# Nanobody variants against an OmpR/PhoB-type domain

The target is an OmpR/PhoB-type domain-containing protein from Bacillales.

Target sequence: MYLDKDCYLDVSQEVLVKRGLRIHFSRIQFRILERLAQDICRPVSSEEIIAYAWGPHSLVSKDELYVYINRIRNRLEDNPKKPKYLLSVRGYGYILFQRVKDTDLLKKH

Starting nanobody, numbered sequentially along the chain: EVQLLESGGGEVQPGGSLRLSCAASGFTVRNYLMSWYRQAPGKQREWVSTISPSGGIQYAESVKGRFTISRDNAKNTLYLQMSSLRAEDTAVYYCAKLSLYIDPELDMIIAVLYWGQGTLVTVKP

This is the structural model for those sequences.
């Protein structure tokens, strides 16, 4: 799955290929990305992400999920503070975008 | 002020049809990613369908082939045409707008969902 021209997620190998470099994720980090990628360009709730990544009966908190999201961003994003792909959805969860520059949504207030 | 007002819910027999409407004010529906969500009693809110500014459409697997999302730009209104309704479709249905912001405190791009009040759909057993 291509997120951008030089950035694709290889689901079968559980890696990100970014500008030709292979970046491996932990099992949990990959499951988070996989869940988000299943609904690319659509928000996924924190509860759904937690249930998928850690299991439906997990006691993992939204704060712990946030730690994992930050770790993913550090590897995925060119600038983790100005994400192009993995955005927080306030009070809800997260969204994974594909070619965010093709939507002018980032420029609107 | 962003406002979303859902309507068109009601009681229906299994196999029946309903059309939900979401009248929007304070923004132009066509310019934003617009979605329908639903929340059954005792369950978490779940995604149903999305239409993007470019007209790209997505559906939850549980509703594909039965539900149709659309918009009327002249009326600034989002629709959900539901057919072949089942008991499991019983829920409060919410219209949602996704907006992106640069959060000045975090210096970060974030997304915000705006919700309507919801409209109840009940499919009789």
């Amino acid at each position: 799955m291509y997120l951008d021209k030089d950035c694709y997620l290889d689901v079968s190998q559980e890696v990100l290929v970014k500008r030709g470099l292979r970046i491996h994720f932990s099992r949990i980090q990959f499951r988070i990305l996989e869940r988000l990628a299943q609904d690319i360009c659509r928000p996924v709730s924190s509860e759904e992400i937690i249930a998928y990544a850690w299991g439906p009966h997990s006691l993992v908190s939204k704060d712990e999920l946030y730690v994992y999201i930050n770790r993913i961003r550090n590897r995925l994003e060119d600038n983790p503070k100005k994400p192009k792909y993995l955005l927080s959805v306030r009070g809800y969860g997260y969204i994974l975008f594909q070619r965010v520059k093709d939507t002018d949504l980032l420029k609107k207030h | 002020e962003v406002q979303l007002l859902e309507s068109g819910g009601g009681e229906v027999q299994p196999g029946g049809s309903l059309r939900l409407s979401c009248a929007a004010s304070g923004f132009t529906v066509r310019n934003y990613l617009m979605s329908w969500y639903r929340q059954a009693p005792g369950k978490q809110r779940e995604w149903v369908s999305t239409i993007s500014p470019s007209g790209g459409i997505q559906y939850a697997e549980s509703v594909k082939g039965r539900f149709t999302i659309s918009r009327d730009n002249a009326k600034n209104t989002l629709y959900l045409q539901m057919s072949s309704l089942r008991a499991e479709d019983t829920a409060v249905y919410y219209c949602a707008k996704l907006s992106l912001y640069i959060d000045p405190e975090l210096d970060m791009i974030i997304a915000v969902l705006y919700w309507g009040q919801g409209t109840l759909v009940t499919v009789k057993p």

All structures and binding effects described here are computed, and only experiments could confirm them.

## Y32N

What happens when asparagine replaces Tyr32 in the binder's CDR1?

Predicted affinity rises, and this variant becomes the incumbent, the design on which further swaps are made. The tyrosine only grazes target Leu105, and the smaller asparagine has no lasting target contact. Framework Gln44 also loses touch with target Glu47, so the contacts do not explain the gain.

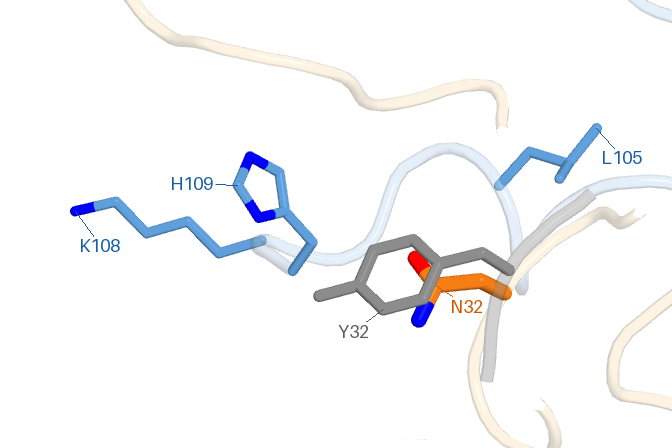
Y32N, with the old side chain in gray, the new one in orange, and target Leu105, Lys108 and His109 in blue. The close-ups each come from a single predicted structure, whose polar contacts are dashed; the text goes by what most predictions agree on, which may be fewer bonds.

## S54Y/A111M

How does the binder fare with larger side chains at CDR2 position 54 and CDR3 position 111?

It underperforms in silico, so the incumbent stays. Tyr54 rests against target Lys107, where serine only brushed target Asp104. Met111 keeps alanine's backbone hydrogen bonds to target Ser88 and Arg90 and reaches beyond Val89 to Leu87 and Phe97. However, the binder settles differently, and its Leu100 leaves target Phe97. The added bulk may displace existing packing, though either swap could be responsible.

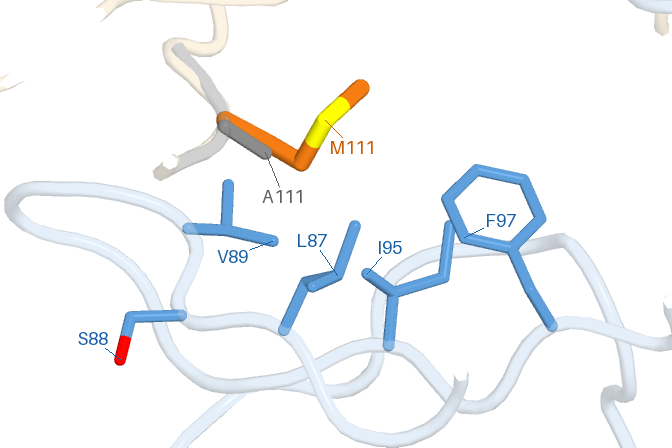
A111M beside target Leu87, Ser88, Val89 and Phe97.

## Y101E

What does glutamate do in place of the binder's CDR3 Tyr101?

It is expected to enhance affinity and is carried forward. The tyrosine lightly touches target His109, while glutamate skims both His109 and Arg90. Binder Ile110 also gains packing against that arginine. A negative charge plausibly suits this basic neighborhood, although no salt bridge appears in this variant.

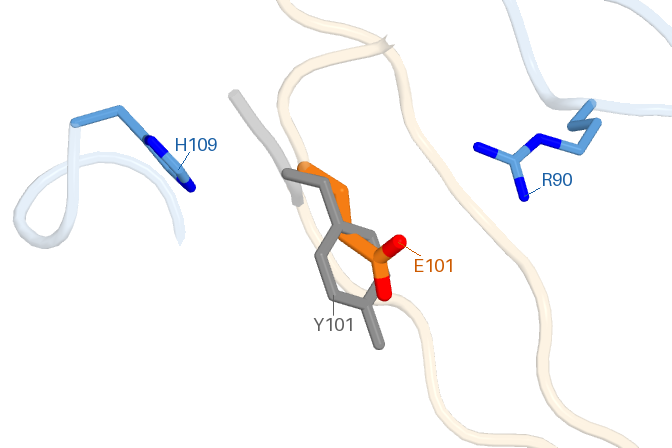
Y101E with target Arg90 and His109.

## L33Y/L100V

What follows when the binder's CDR1 Leu33 becomes tyrosine and its CDR3 Leu100 becomes valine?

The variant is more likely to bind, by the model, and both swaps join the incumbent. Leu33 met only target Leu105, whereas Tyr33 also lies against Cys41, Phe97 and Asp102 and hydrogen-bonds to that aspartate. Val100 keeps target Phe97, Leu105 and Leu106, gives up His109 and adds Leu87.

Elsewhere, binder Pro53 and Ser54 engage target Asp102, and binder Ile109 forms a backbone hydrogen bond with target Lys81. Tyrosine's ring and hydroxyl seem suited to a hydrophobic patch with a polar rim, but the credit cannot be divided between the swaps.

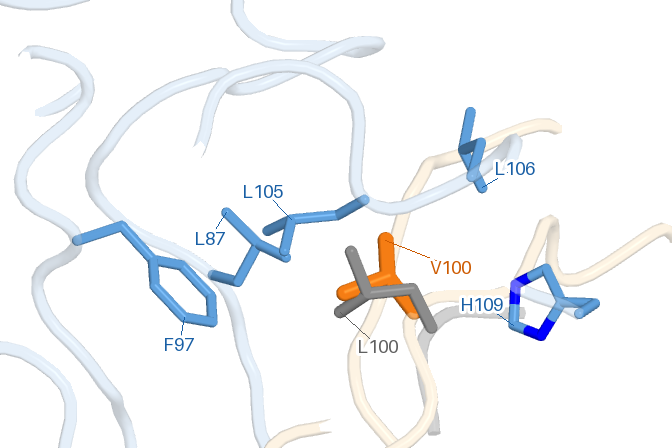
L100V among target Leu87, Phe97, Leu105, Leu106 and His109.

## K97N

Does it matter if Lys97, at the base of the binder's CDR3, becomes asparagine?

Yes, predicted affinity rises, and the swap is kept. Neither side chain holds a contact with the target, so the effect is probably indirect. Binder Pro53 now meets target Leu105, while target Lys107 gains a backbone hydrogen bond with binder Val100 and packing with binder Glu101. Removing a positive charge may ease the approach of the target's lysine-rich tail.

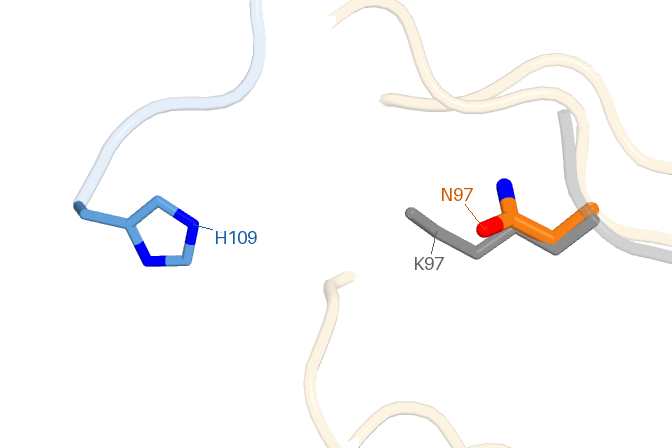
K97N, shown with target His109.

## S99W/I102L

How do tryptophan at 99 and leucine at 102, both in CDR3, affect the binder?

Together they are expected to reduce affinity sharply, and neither is kept. Ser99 lightly touched target Lys107, and Trp99 leans on target His109 instead. Leu102 has only a glancing contact with target Leu106, against which isoleucine sat firmly. Binder Glu101 also loses the salt bridge it makes to target Lys107 in the incumbent. The pair may disturb how the loop lies along the target's tail.

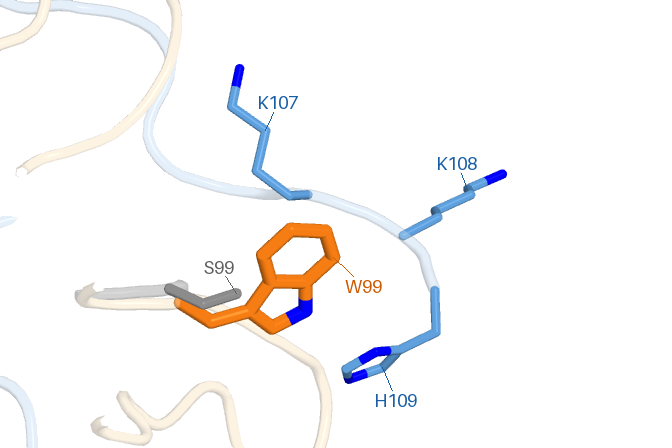
S99W near target Lys107, Lys108 and His109.

## P53Q/E101D

What comes of putting glutamine at the binder's CDR2 position 53 and aspartate at its CDR3 position 101?

Predicted affinity falls steeply, leaving the incumbent in place. Gln53 still touches target Leu105 and hydrogen-bonds to its backbone, but lacks proline's contact with target Asp102. Asp101 loses both the packing and the salt bridge with target Lys107. Aspartate has glutamate's charge but is one carbon shorter, so reach may matter, though its effect is not isolated here.

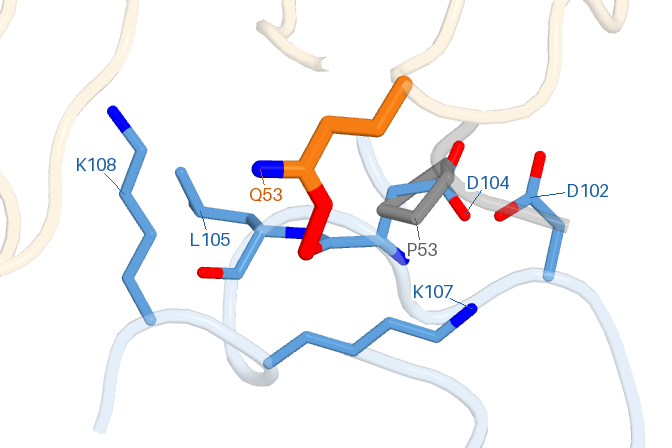
P53Q with target Asp102, Asp104, Leu105 and Lys107.

## L106I

What if the binder's CDR3 Leu106 becomes its isomer, isoleucine?

Predicted affinity is about unchanged, and the incumbent keeps leucine. The leucine scarcely reaches target Lys81, while isoleucine makes a backbone hydrogen bond to it. Binder Met108 also picks up target Arg73. These additions bring no clear benefit, suggesting that either side-chain shape serves here.

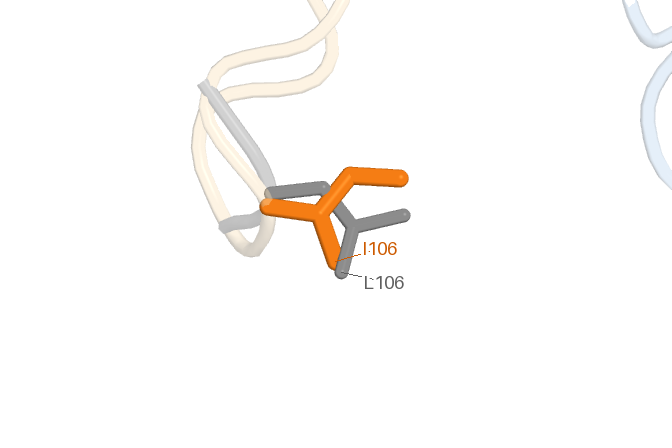
L106I, with no target residue near enough to be drawn.

## P53Y/S54T

How does the binder respond to tyrosine and threonine at the adjacent CDR2 positions 53 and 54?

By the model, it is far less likely to bind, and the pair is dropped. Pro53 fitted against target Asp102 and Leu105, while Ser54 touched target Lys101 and hydrogen-bonded to Asp102 through both backbone and side chain. Their replacements merely skim the target. Binder Ser52 also loses its bond to target Asp102, and binder Glu101 its salt bridge. This turn probably needs compact residues to sit close to the aspartate.

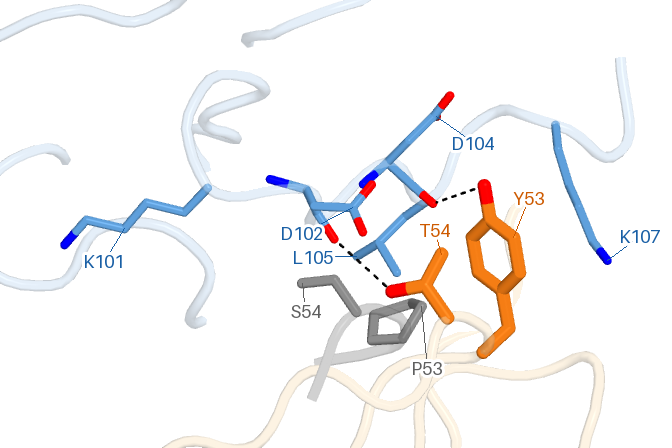
P53Y/S54T beside target Lys101, Asp102, Asp104 and Leu105.

## Y33R

How does arginine compare with tyrosine at the binder's CDR1 position 33?

It underperforms in silico, so tyrosine remains. Arg33 forms a salt bridge with target Asp102 and still meets Phe97, but gives up Cys41 and Leu105. Binder Pro53 loses its packing too. The new charge pair apparently cannot make up for an aromatic ring covering the hydrophobic patch.

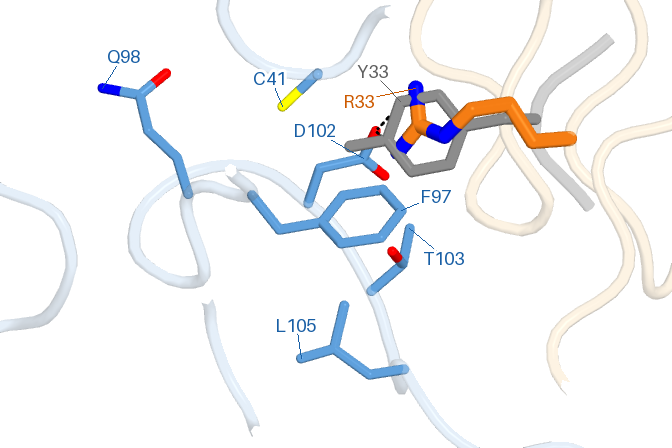
Y33R among target Cys41, Phe97, Asp102 and Leu105.

## A111V

What is the effect of valine in place of the binder's CDR3 Ala111?

The swap is expected to reduce affinity and is set aside. Like methionine earlier, valine preserves the backbone bonds to target Ser88 and Arg90 and adds Leu87 and Phe97 to the Val89 contact. Meanwhile, binder Leu98 parts from target Phe97, binder Ile102 from target Leu106, and binder Pro53 from target Leu105. With the backbone held against a target strand, even modest extra bulk may push other contacts apart.

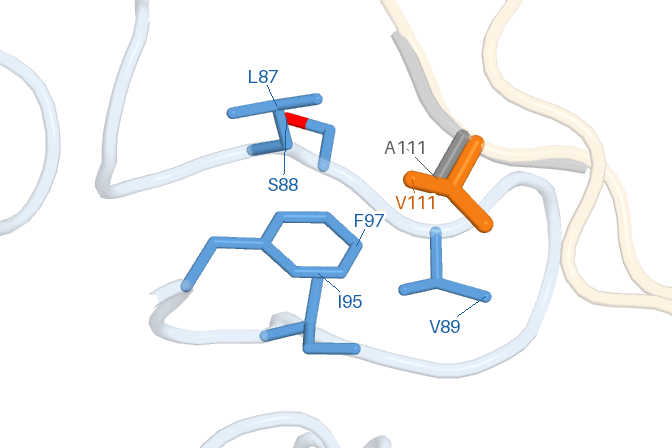
A111V next to target Leu87, Ser88, Val89 and Phe97.

## S54T/V100I

What happens when the binder's Ser54 and Val100 each gain a carbon, becoming threonine and isoleucine?

Predicted affinity falls, and the incumbent stands. In CDR2, Thr54 loses serine's hold on target Lys101 and Asp102, and binder Ser52 and Pro53 also release that aspartate. In CDR3, Ile100 retains target Leu87, Phe97 and Leu105 but loses Leu106 and the backbone bond to Lys107. Both sites look sensitive to size, though either swap might account for the decline.

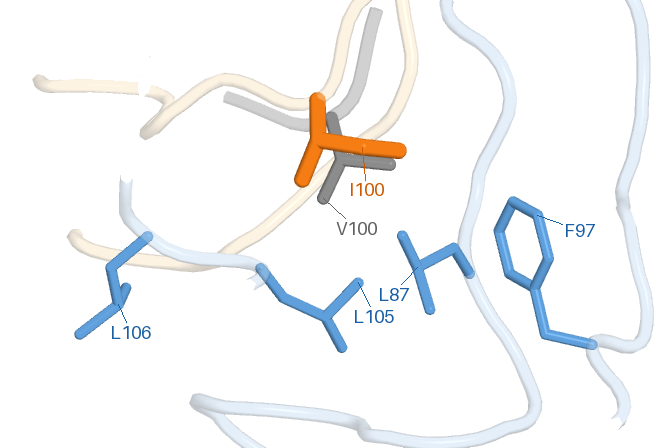
V100I with target Leu87, Phe97, Leu105 and Leu106.

## S52K

How does lysine fare in place of Ser52 in the binder's CDR2?

The model makes this variant less likely to bind, so serine is retained. Lysine reaches target Cys41 but forfeits serine's hydrogen bond to target Asp102, and forms no salt bridge in its place. Binder Pro53 and Ser54 lose packing as well. A short hydroxyl side chain seems to fit beside this aspartate better than a long, positive one.

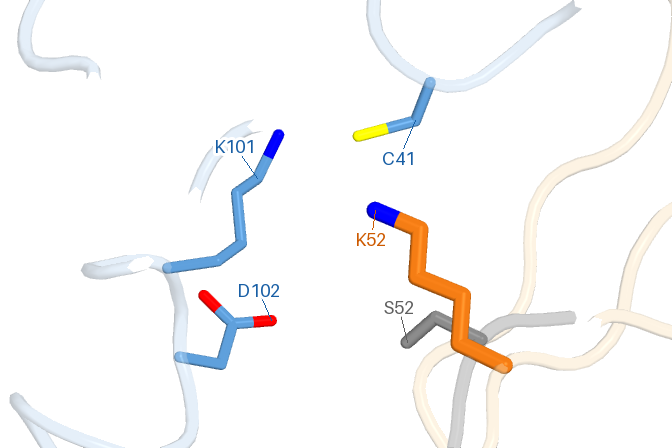
S52K near target Cys41, Lys101 and Asp102.

## Y33N/P53N

What results from asparagine at both CDR1 position 33 and CDR2 position 53 of the binder?

The variant underperforms by a wide margin in silico and is not adopted. Neither asparagine stays in contact with the target, whereas tyrosine and proline together covered its Cys41, Phe97, Asp102 and Leu105. Binder Ser52 and Ser54 also lose hydrogen bonds to target Asp102. Small polar amides are probably poor substitutes for rings on this largely nonpolar surface.

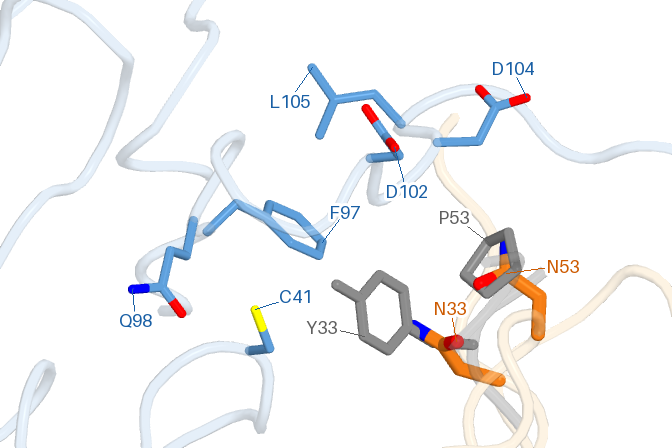
Y33N/P53N with target Cys41, Phe97, Asp102 and Leu105.

## P53A

What does changing only the binder's CDR2 Pro53, to alanine, do?

Predicted affinity falls, so the incumbent keeps proline. Alanine just brushes target Asp104 and Leu105, where proline nestled against Asp102 and Leu105. Binder Tyr33 and Leu98 both lose target Phe97. This single swap shows that the proline matters to the prediction, perhaps because its ring both supplies packing and stiffens the turn.

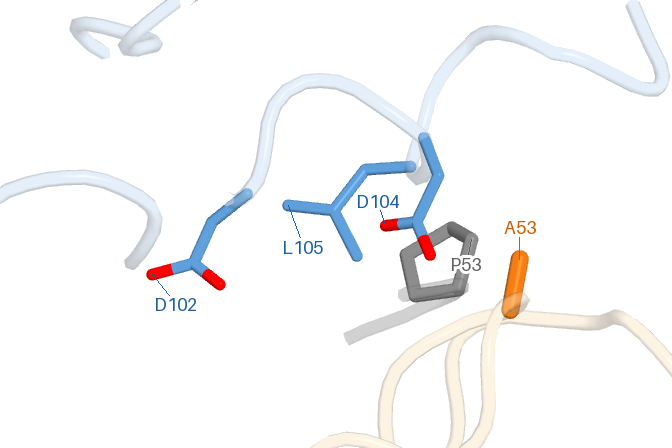
P53A beside target Asp102, Asp104 and Leu105.

## I109E/A111W

How does the binder do with glutamate at 109 and tryptophan at 111 in CDR3?

It is far less likely to bind, by the model, and the incumbent is unchanged. Ile109 lay against target Lys82 and Pro83 with a backbone bond to Lys81, while Ala111 bonded to the backbone of target Ser88 and Arg90. The variant cannot be placed reliably on the target, so its contacts are unknown. Crowding by tryptophan would fit the other results at 111, and a charge replacing isoleucine's nonpolar surface may add to the cost.

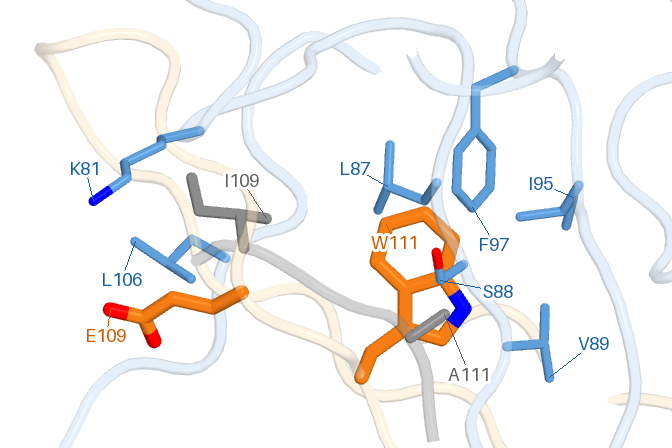
I109E/A111W laid onto the incumbent's pose, with target Lys81, Leu87, Ser88, Val89 and Phe97.

## Y32N/L33Y/K97N/L100V/Y101E

The best design overall carries these five swaps. It far outperforms the starting nanobody in silico, and its interface is predicted with confidence.

Final sequence: EVQLLESGGGEVQPGGSLRLSCAASGFTVRNNYMSWYRQAPGKQREWVSTISPSGGIQYAESVKGRFTISRDNAKNTLYLQMSSLRAEDTAVYYCANLSVEIDPELDMIIAVLYWGQGTLVTVKP

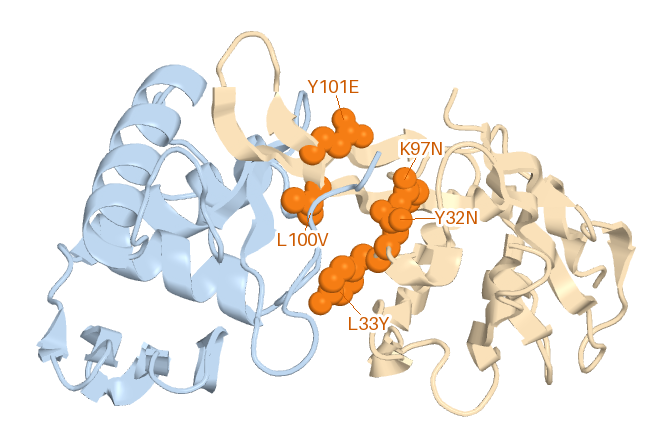
The whole final complex, with the target in pale blue, the binder in pale orange and the side chains that differ from the start as orange spheres.

## What the predictions favor

The predictions favor close nonpolar packing around target Phe97 and Leu105, supplied by the binder's aromatic Tyr33, rigid Pro53 and aliphatic Leu98 and Val100. Beside this patch, the binder's small hydroxyl residues Ser52 and Ser54 hydrogen-bond to target Asp102. Glutamate at binder position 101 has the charge and reach for target Lys107. Asparagine is preferred to tyrosine at binder position 32 and to lysine at 97, although it makes no steady target contact at either.

Farther along CDR3, binder Ile109 and Ala111 bond to the target's backbone, and binder Leu113 covers target Pro43, Val89 and Tyr92. Position 111 does best with alanine, the smallest side chain tried there.

The predictions argue against enlarging binder positions 52, 54 or 111, replacing Pro53, or trading Tyr33 for a charged or small polar residue, though the evidence at 54 comes only from paired swaps. On this target, a side chain that gains contacts of its own often costs the binder others, so each swap is best judged across the whole interface.